The starting design is an 83-residue minibinder that lays two helices against a helical protein from Tumebacillus, the tetratrico peptide repeat group 5 domain-containing protein (possibly just one domain of it). All structures and binding effects described here are computed, not measured.

Target: MLSTTYHFLFDVEPALVCAHPDLDGLHCLAERLYQKGKLQQAEQLFLQALAHPELDVHTETKVSVLEHLGLIATRNKLYEDAVQYFELALQAIDQA

Starting design: SRRYRWALRRAASKEYLEEGIKYLKKMLEIEKEEEDEDEDEDDEEEELDEIADAIIDRAEEMMKRVWEEIEEEEEEEEEEEED

Folding the sequences together gives this model.
Amino acid sequence: MLSTTYHFLFDVEPALVCAHPDLDGLHCLAERLYQKGKLQQAEQLFLQALAHPELDVHTETKVSVLEHLGLIATRNKLYEDAVQYFELALQAIDQA
Amino acid sequence: SRRYRWALRRAASKEYLEEGIKYLKKMLEIEKEEEDEDEDEDDEEEELDEIADAIIDRAEEMMKRVWEEIEEEEEEEEEEEED
């Protein structure tokens, strides 16, 4: 039982660089999980980054978070959500 | 160089985001019209899935190209410091 949990935790081993989950750490871990195809885990971390109080100061990160959430929504066939995320990303680009 | 990397990413992101939104909204309009018609839903859903996959593949390819361009720019800056 512990080895199964251990493997799950160590699937985010690159996230040890992001062990202090400030905004950059959340984004870094979420992006790596996305690249590994672990979309559900990536989505949860991207949503945490989206709620982060410092996100609006870091426009580049905000755009990346919204873009990835839009792609995950598209894969889940949630096309209304995907449009909303992509539109929010465009607004962040235009306001920067 | 941080401003330069943001400018590259901003331009690339804007292009594929606008294209993706256009196609996603068109897909949503097709779904709403389908509810009012007696057409075969299975064939149309398969076509919509293919379009969604293309949107994703294009966006991921553009993200990868932007990352590669940023890495190439950083390598060039390091070479200039080796005088």

The binder's first helix sets Leu17, Ile21 and Leu24 along a largely nonpolar target surface that includes Tyr79, Val83, Phe86 and Leu90. Its second helix rests against the target's Leu71, Thr74 and Arg75, with salt bridges around the margins. Each design adds swaps to the parent sequence, the best one so far.

When Arg9Phe/Trp67Lys/Ile70Leu is introduced into the starting design, predicted binding declines. The binder's Arg9 forms salt bridges with target Glu60 and Glu67 and a hydrogen bond to Ser64. Phenylalanine lies against target Glu60 and Val63 but cannot replace those polar bonds, a plausible cost here. Binder positions 67 and 70 have little or no contact.

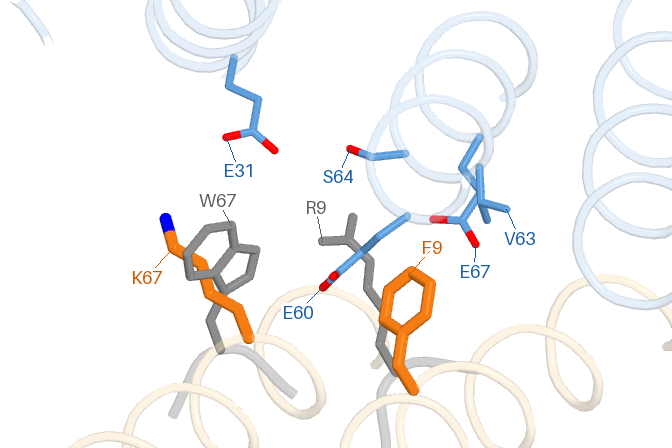
Arg9Phe and Trp67Lys with target Glu60, Val63 and Glu67; in close-ups, old side chains are gray, new ones orange and target residues blue. Dashes in these pictures mark polar contacts in a single prediction; only those that persist from model to model count as bonds in the text.

The predicted affinity of the Lys14Arg/Ala59Gly variant comes out ahead, making it the parent sequence. Arg14 keeps the salt bridge to target Asp94 and the contact with Leu90, and its longer side chain also reaches Ile93. Gly59 only grazes target Leu71, while the binder's Tyr16 shifts from target Glu67 to Phe86. The added nonpolar contact may help, though neither swap is tested alone.

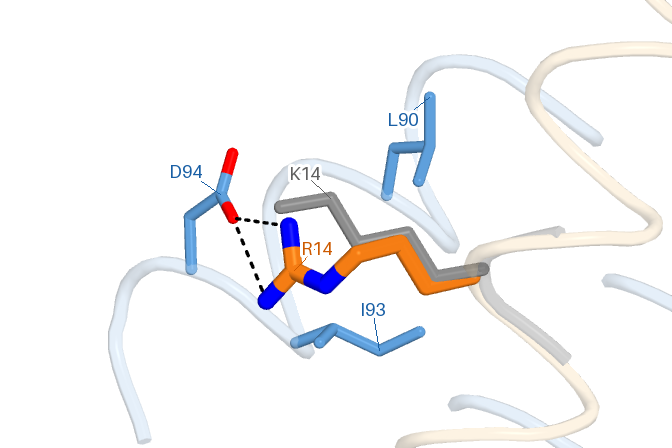
Lys14Arg with target Leu90, Ile93 and Asp94.

Put simply, Ile21Val/Leu24Arg/Glu31Trp is expected to make the binder stick far less tightly. No reliable bound arrangement emerges. In the parent sequence, Ile21 meets target Phe86 and Glu87, Leu24 nestles among Tyr79, Ala82, Val83 and Phe86, and the binder's Glu31 touches Tyr79. Forcing a charge into the nonpolar site of Leu24 is the likeliest problem.

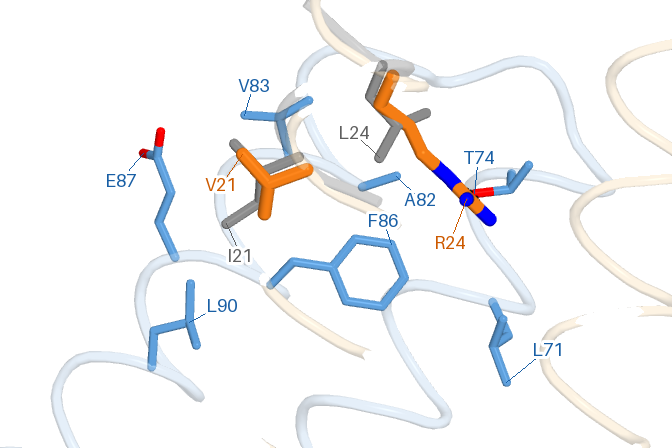
Leu24Arg and Ile21Val with target Ala82, Val83, Phe86 and Glu87.

Calculations indicate that Leu17Val/Leu48Arg disfavors complex formation. The shorter Val17 still touches target Glu67, Phe86 and Leu90 but no longer reaches Ala89, suggesting an underfilled site. Binder position 48 only brushes target Tyr79 with either side chain.

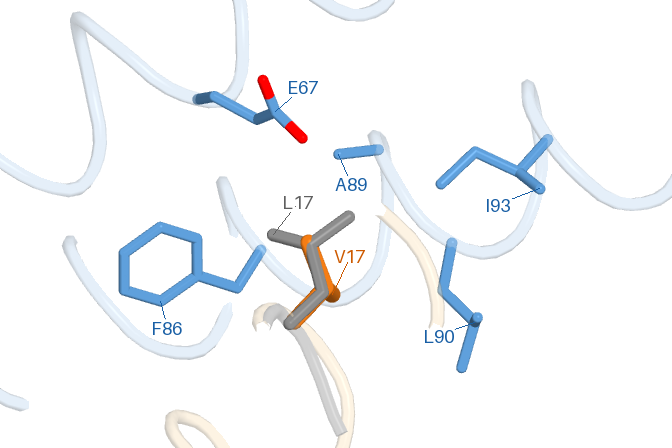
Leu17Val with target Glu67, Phe86, Ala89 and Leu90.

When Leu24Val/Leu48Phe enters the parent sequence, predicted binding falls sharply. The complex cannot be modelled with confidence. Valine is nonpolar but may be too short to span target Tyr79, Ala82, Val83 and Phe86 as Leu24 does. A bulky ring at binder position 48, near target Tyr79, could also interfere.

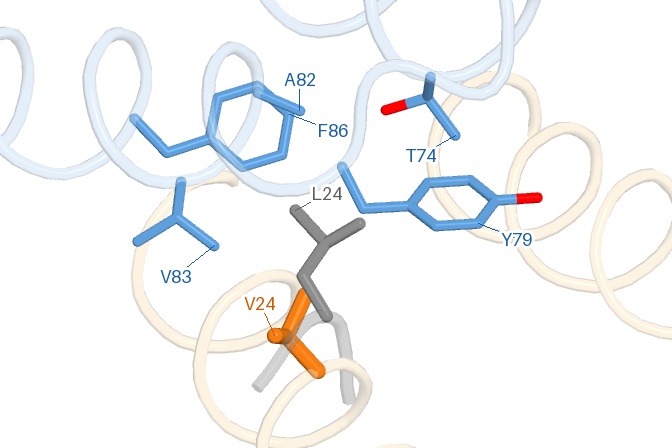
Leu24Val, laid onto the earlier design's pose, with target Tyr79, Ala82, Val83 and Phe86.

The computed affinity of Ile55Glu/Ile56Phe/Glu60Lys comes out far behind that of the parent sequence. Its placement on the target is uncertain. The binder's Glu60 normally hydrogen-bonds to target Tyr34 and pairs with Arg75, which lysine would tend to repel. The other swaps put a charge near target Leu71 and Phe86 and a large ring against Thr74 and Arg75, so all are suspect.

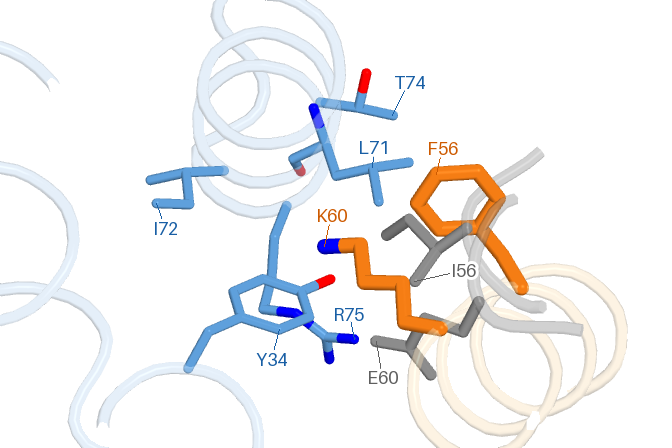
Ile56Phe and Glu60Lys, laid onto the earlier design's pose, with target Tyr34, Thr74 and Arg75.

Leu17Glu/Ala52His/Glu60Lys is predicted to loosen the binder's hold greatly. Again no dependable pose appears. Besides repeating the charge reversal near target Arg75, this design puts a carboxylate where Leu17 sits among target Phe86, Ala89 and Leu90, next to the acidic Glu67. His52 also adds bulk near target Thr74 and Tyr79.

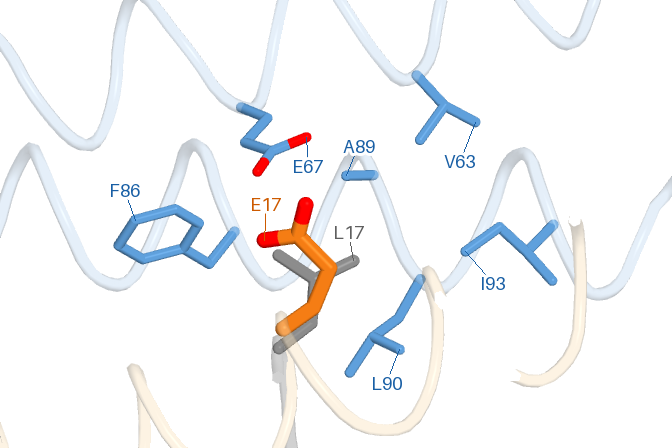
Leu17Glu with target Glu67, Phe86, Ala89 and Leu90.

By calculation, Ile55Met/Glu60Ala strongly disfavors the complex. No convincing bound structure results. Ala60 brings no repelling charge, so simply losing the bonds to target Tyr34 and Arg75 may be costly. Met55, replacing a residue that skims target Leu71, Thr74 and Phe86, could share the blame.

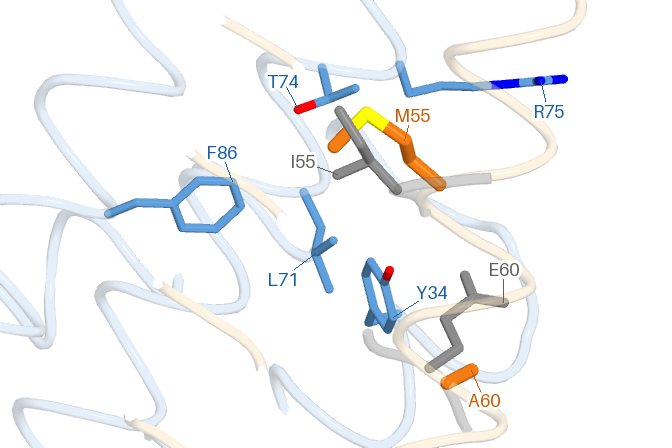
Glu60Ala and Ile55Met with target Tyr34, Leu71, Arg75 and Phe86.

With Trp6His/Leu24Val/Lys25Met in the parent sequence, modelled binding drops steeply. The binder finds no well-defined position. Leu24 is shortened again, a smaller ring replaces the tryptophan lying on target Thr59, Glu60 and Val63, and methionine cannot keep the salt bridge from Lys25 to target Glu87. Any of these could contribute.

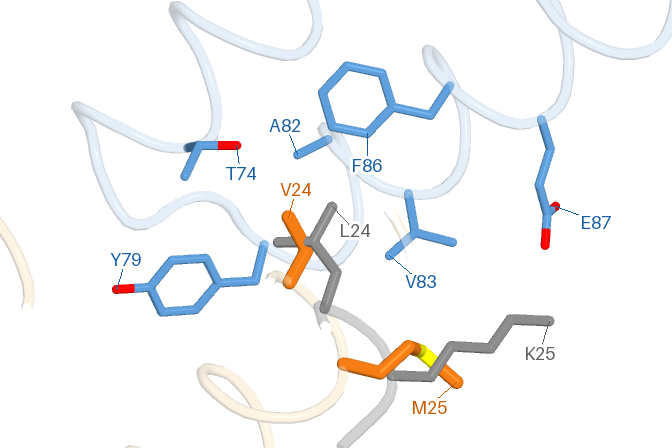
Leu24Val and Lys25Met with target Tyr79, Val83, Phe86 and Glu87.

The predicted affinity of Tyr16Phe/Glu47Arg/Ile70Leu comes out ahead, and this design becomes the parent sequence. Tyr16 had already given up its hydrogen bond to target Glu67, so its hydroxyl appears dispensable. Phe16 keeps the contact with target Phe86 and adds Leu71, suiting these nonpolar neighbors. Arg47 and Leu70 make no lasting target contact, though they could act indirectly.

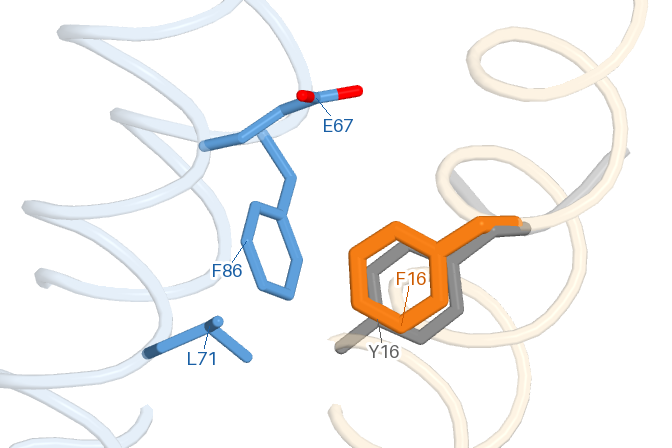
Tyr16Phe with target Glu67, Leu71 and Phe86.

Phe16Glu/Met27Tyr is expected to make the binder cling much less tightly. No trustworthy pose is found. Glutamate replaces the ring lying on target Leu71 and Phe86 with a charge close to target Glu67, probably a poor match on both counts. Tyr27 also enlarges a side chain that rests on target Tyr79.

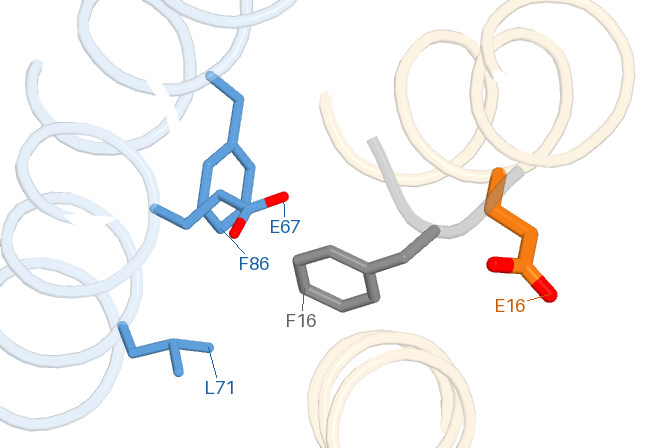
Phe16Glu, laid onto the earlier design's pose, with target Glu67, Leu71 and Phe86.

Calculations indicate that Arg9Tyr/Gly59Met/Met63Ser weighs heavily against complex formation. Tyr9 gains a hydrogen bond to target Glu67, and Met59 settles on target Leu71. However, Ser63 loses the hold that methionine had on target Glu67, His68 and Leu71. That loss may outweigh the gains, or the larger residue at binder position 59 may disturb the fit.

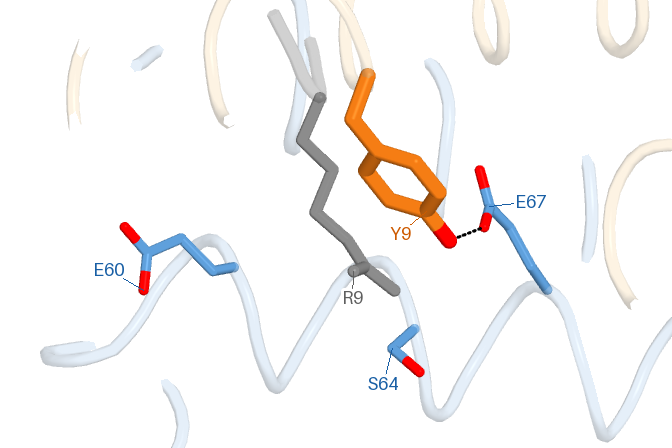
Arg9Tyr with target Glu60, Ser64 and Glu67.

When Arg9Phe/Met27Ile/Trp67Lys is introduced, predicted binding improves, giving a new parent sequence. By this stage Arg9 has lost its salt bridges and only grazes target Glu60 and Ser64, whereas Phe9 lies against both and Val63. Ile27 keeps the contact with target Tyr79, and Lys67 has no stable partner. Two of these swaps appeared in the first design, which fared worse. The ring may pay off only once arginine has no polar bonds to lose, although the accompanying swaps also differ.

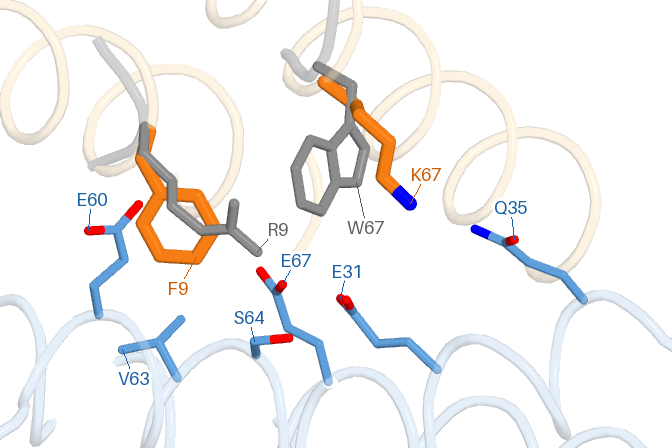
Arg9Phe and Trp67Lys with target Glu60, Val63, Ser64 and Glu67.

Set against the parent sequence, Lys32Glu/Met63Arg comes out behind in computed affinity. Arg63 forms salt bridges with the target's Glu31 and Glu67 and a hydrogen bond to Ser64, but gives up methionine's contact with Leu71. Exposed ion pairs compete with water and may not repay lost nonpolar packing. Binder position 32 stays off the interface.

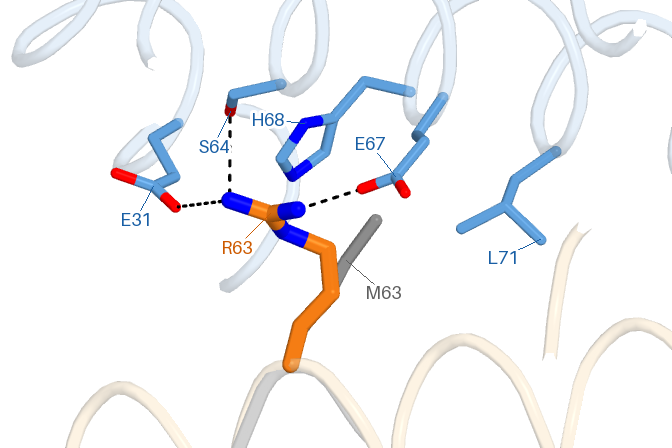
Met63Arg with target Glu31, Ser64, Glu67 and Leu71.

Put simply, Ser13Asp/Leu28Met/Glu60Arg is predicted to weaken the binder's grip. Asp13 trades a hydrogen bond with target Glu67 for a like charge beside it. Arg60 loses the links to target Tyr34 and Arg75, and the binder's Ala52 slips off target Tyr79. Met28 preserves the contacts with target Tyr79 and Glu80, so the charge changes are the likelier causes.

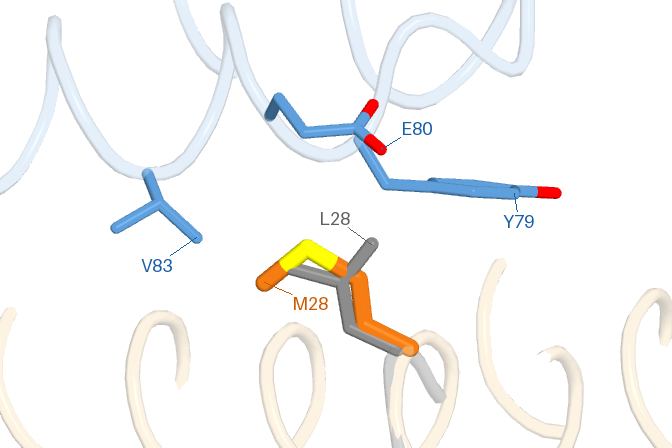
Leu28Met with target Tyr79, Glu80 and Val83.

In the calculations, Glu18Ser/Leu24Arg/Lys25Leu greatly disfavors association. Arg24 abandons the nonpolar site, and Ser18 no longer reaches target Leu90. Leu25 covers target Ala82, Val83 and Phe86 but forfeits the salt bridge to Glu87. The binder's Arg14, Ile21 and Leu28 also lose contacts, suggesting a displaced first helix, for which a new ion pair between binder Lys67 and target Glu31 does not compensate.

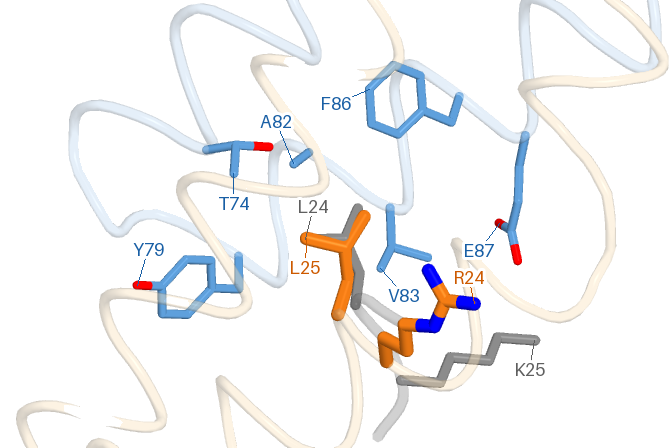
Leu24Arg and Lys25Leu with target Tyr79, Ala82, Val83, Phe86 and Glu87.

When Phe9Arg/Leu17Tyr/Ile27Thr is introduced, predicted binding declines severely. The bound arrangement is left in doubt. Tyrosine may be too large for the space Leu17 fills among target Glu67, Phe86, Ala89 and Leu90. The design also removes the ring beside target Val63 and places a polar residue by target Tyr79.

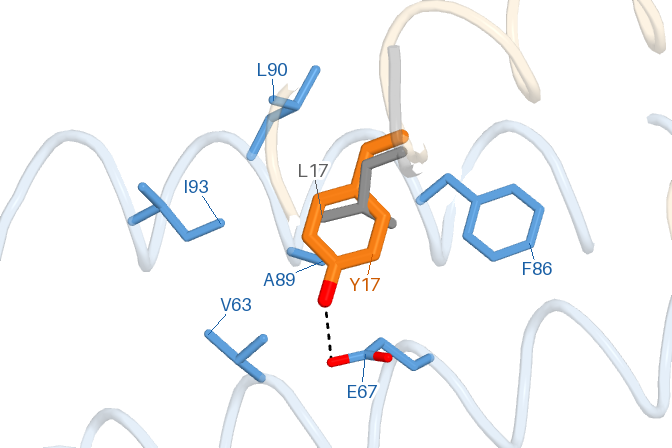
Leu17Tyr with target Glu67, Phe86, Ala89 and Leu90.

The modelled affinity of Ser13Tyr/Arg14Tyr/Leu17Asn trails that of the parent sequence by a wide margin. Asn17 hydrogen-bonds to target Glu67 but loses Phe86 and Ala89. Tyr13 lies on target Val63 and Glu67 without serine's hydrogen bond, and Tyr14 touches target Leu90 and Ile93 without the salt bridge to Asp94. The added rings apparently cannot offset these losses.

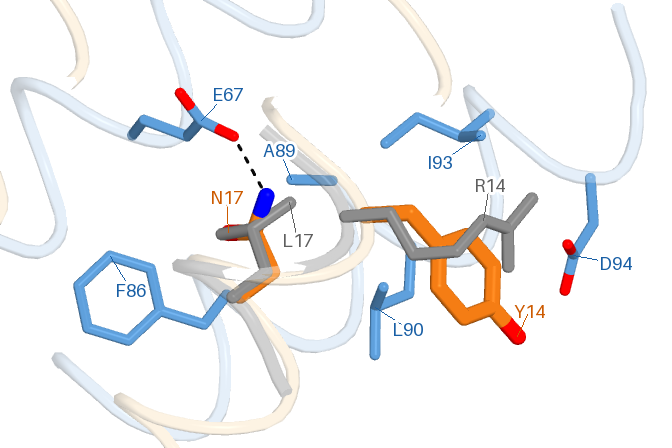
Leu17Asn and Arg14Tyr with target Glu67, Phe86, Leu90 and Asp94.

Leu48Ile/Ile56Val/Arg65Asn is expected to leave the binder sticking about as tightly as before, and the parent sequence is kept. Val56 retains the contacts with target Thr74 and Arg75, suggesting that a slightly smaller branched residue suffices. Ile48 picks up target Tyr79 with no evident net benefit, and binder position 65 remains out of contact.

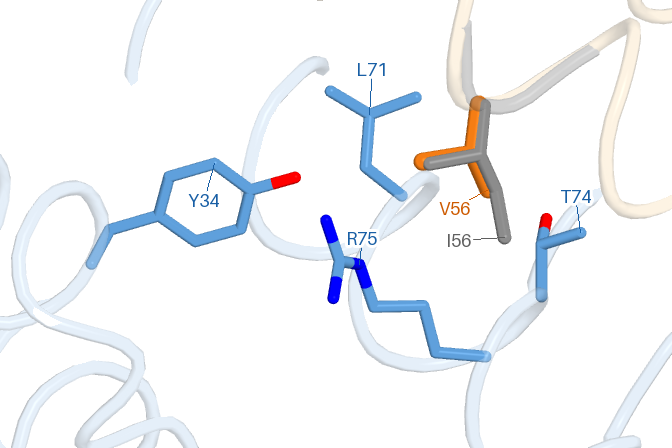
Ile56Val with target Thr74 and Arg75.

The best design overall carries Arg9Phe/Lys14Arg/Tyr16Phe/Met27Ile/Glu47Arg/Ala59Gly/Trp67Lys/Ile70Leu. It is predicted to bind far better than the starting design, with a confidently modelled interface.

Final design: SRRYRWALFRAASREFLEEGIKYLKKILEIEKEEEDEDEDEDDEEERLDEIADAIIDRGEEMMKRVKEELEEEEEEEEEEEED

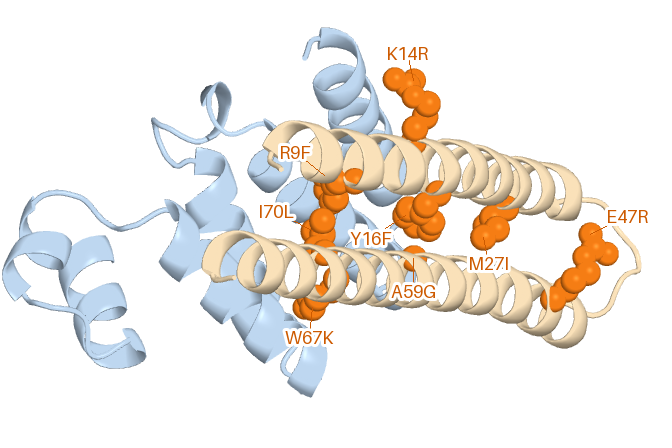
The final complex, with the target pale blue, the binder pale orange and the side chains that differ from the start as orange spheres.

Since every design combines swaps, the preferences at single positions are inferences. The predictions favor a nonpolar core of well-matched size: binder Leu17 and Leu24, with Ile21 between them, along the target surface from Tyr79 to Leu90. Phenylalanine at binder position 16 and methionine at 63 suit target Leu71. Isoleucine at 27 fits against target Tyr79, and either isoleucine or valine serves at 56. Phenylalanine at 9 suits the surface around target Val63, apparently when no salt bridges are sacrificed for it.

Around this core, the predictions favor complementary polar groups: binder Glu60 for target Tyr34 and Arg75, Arg14 for target Asp94, Lys25 for target Glu87, and a neutral hydrogen-bond donor, Ser13, for target Glu67. They argue against shortening Leu17 or Leu24, enlarging Leu17, putting charges in the core, removing the binder's carboxylate at 60, placing an acid beside target Glu67, and trading central nonpolar packing for extra polar bonds.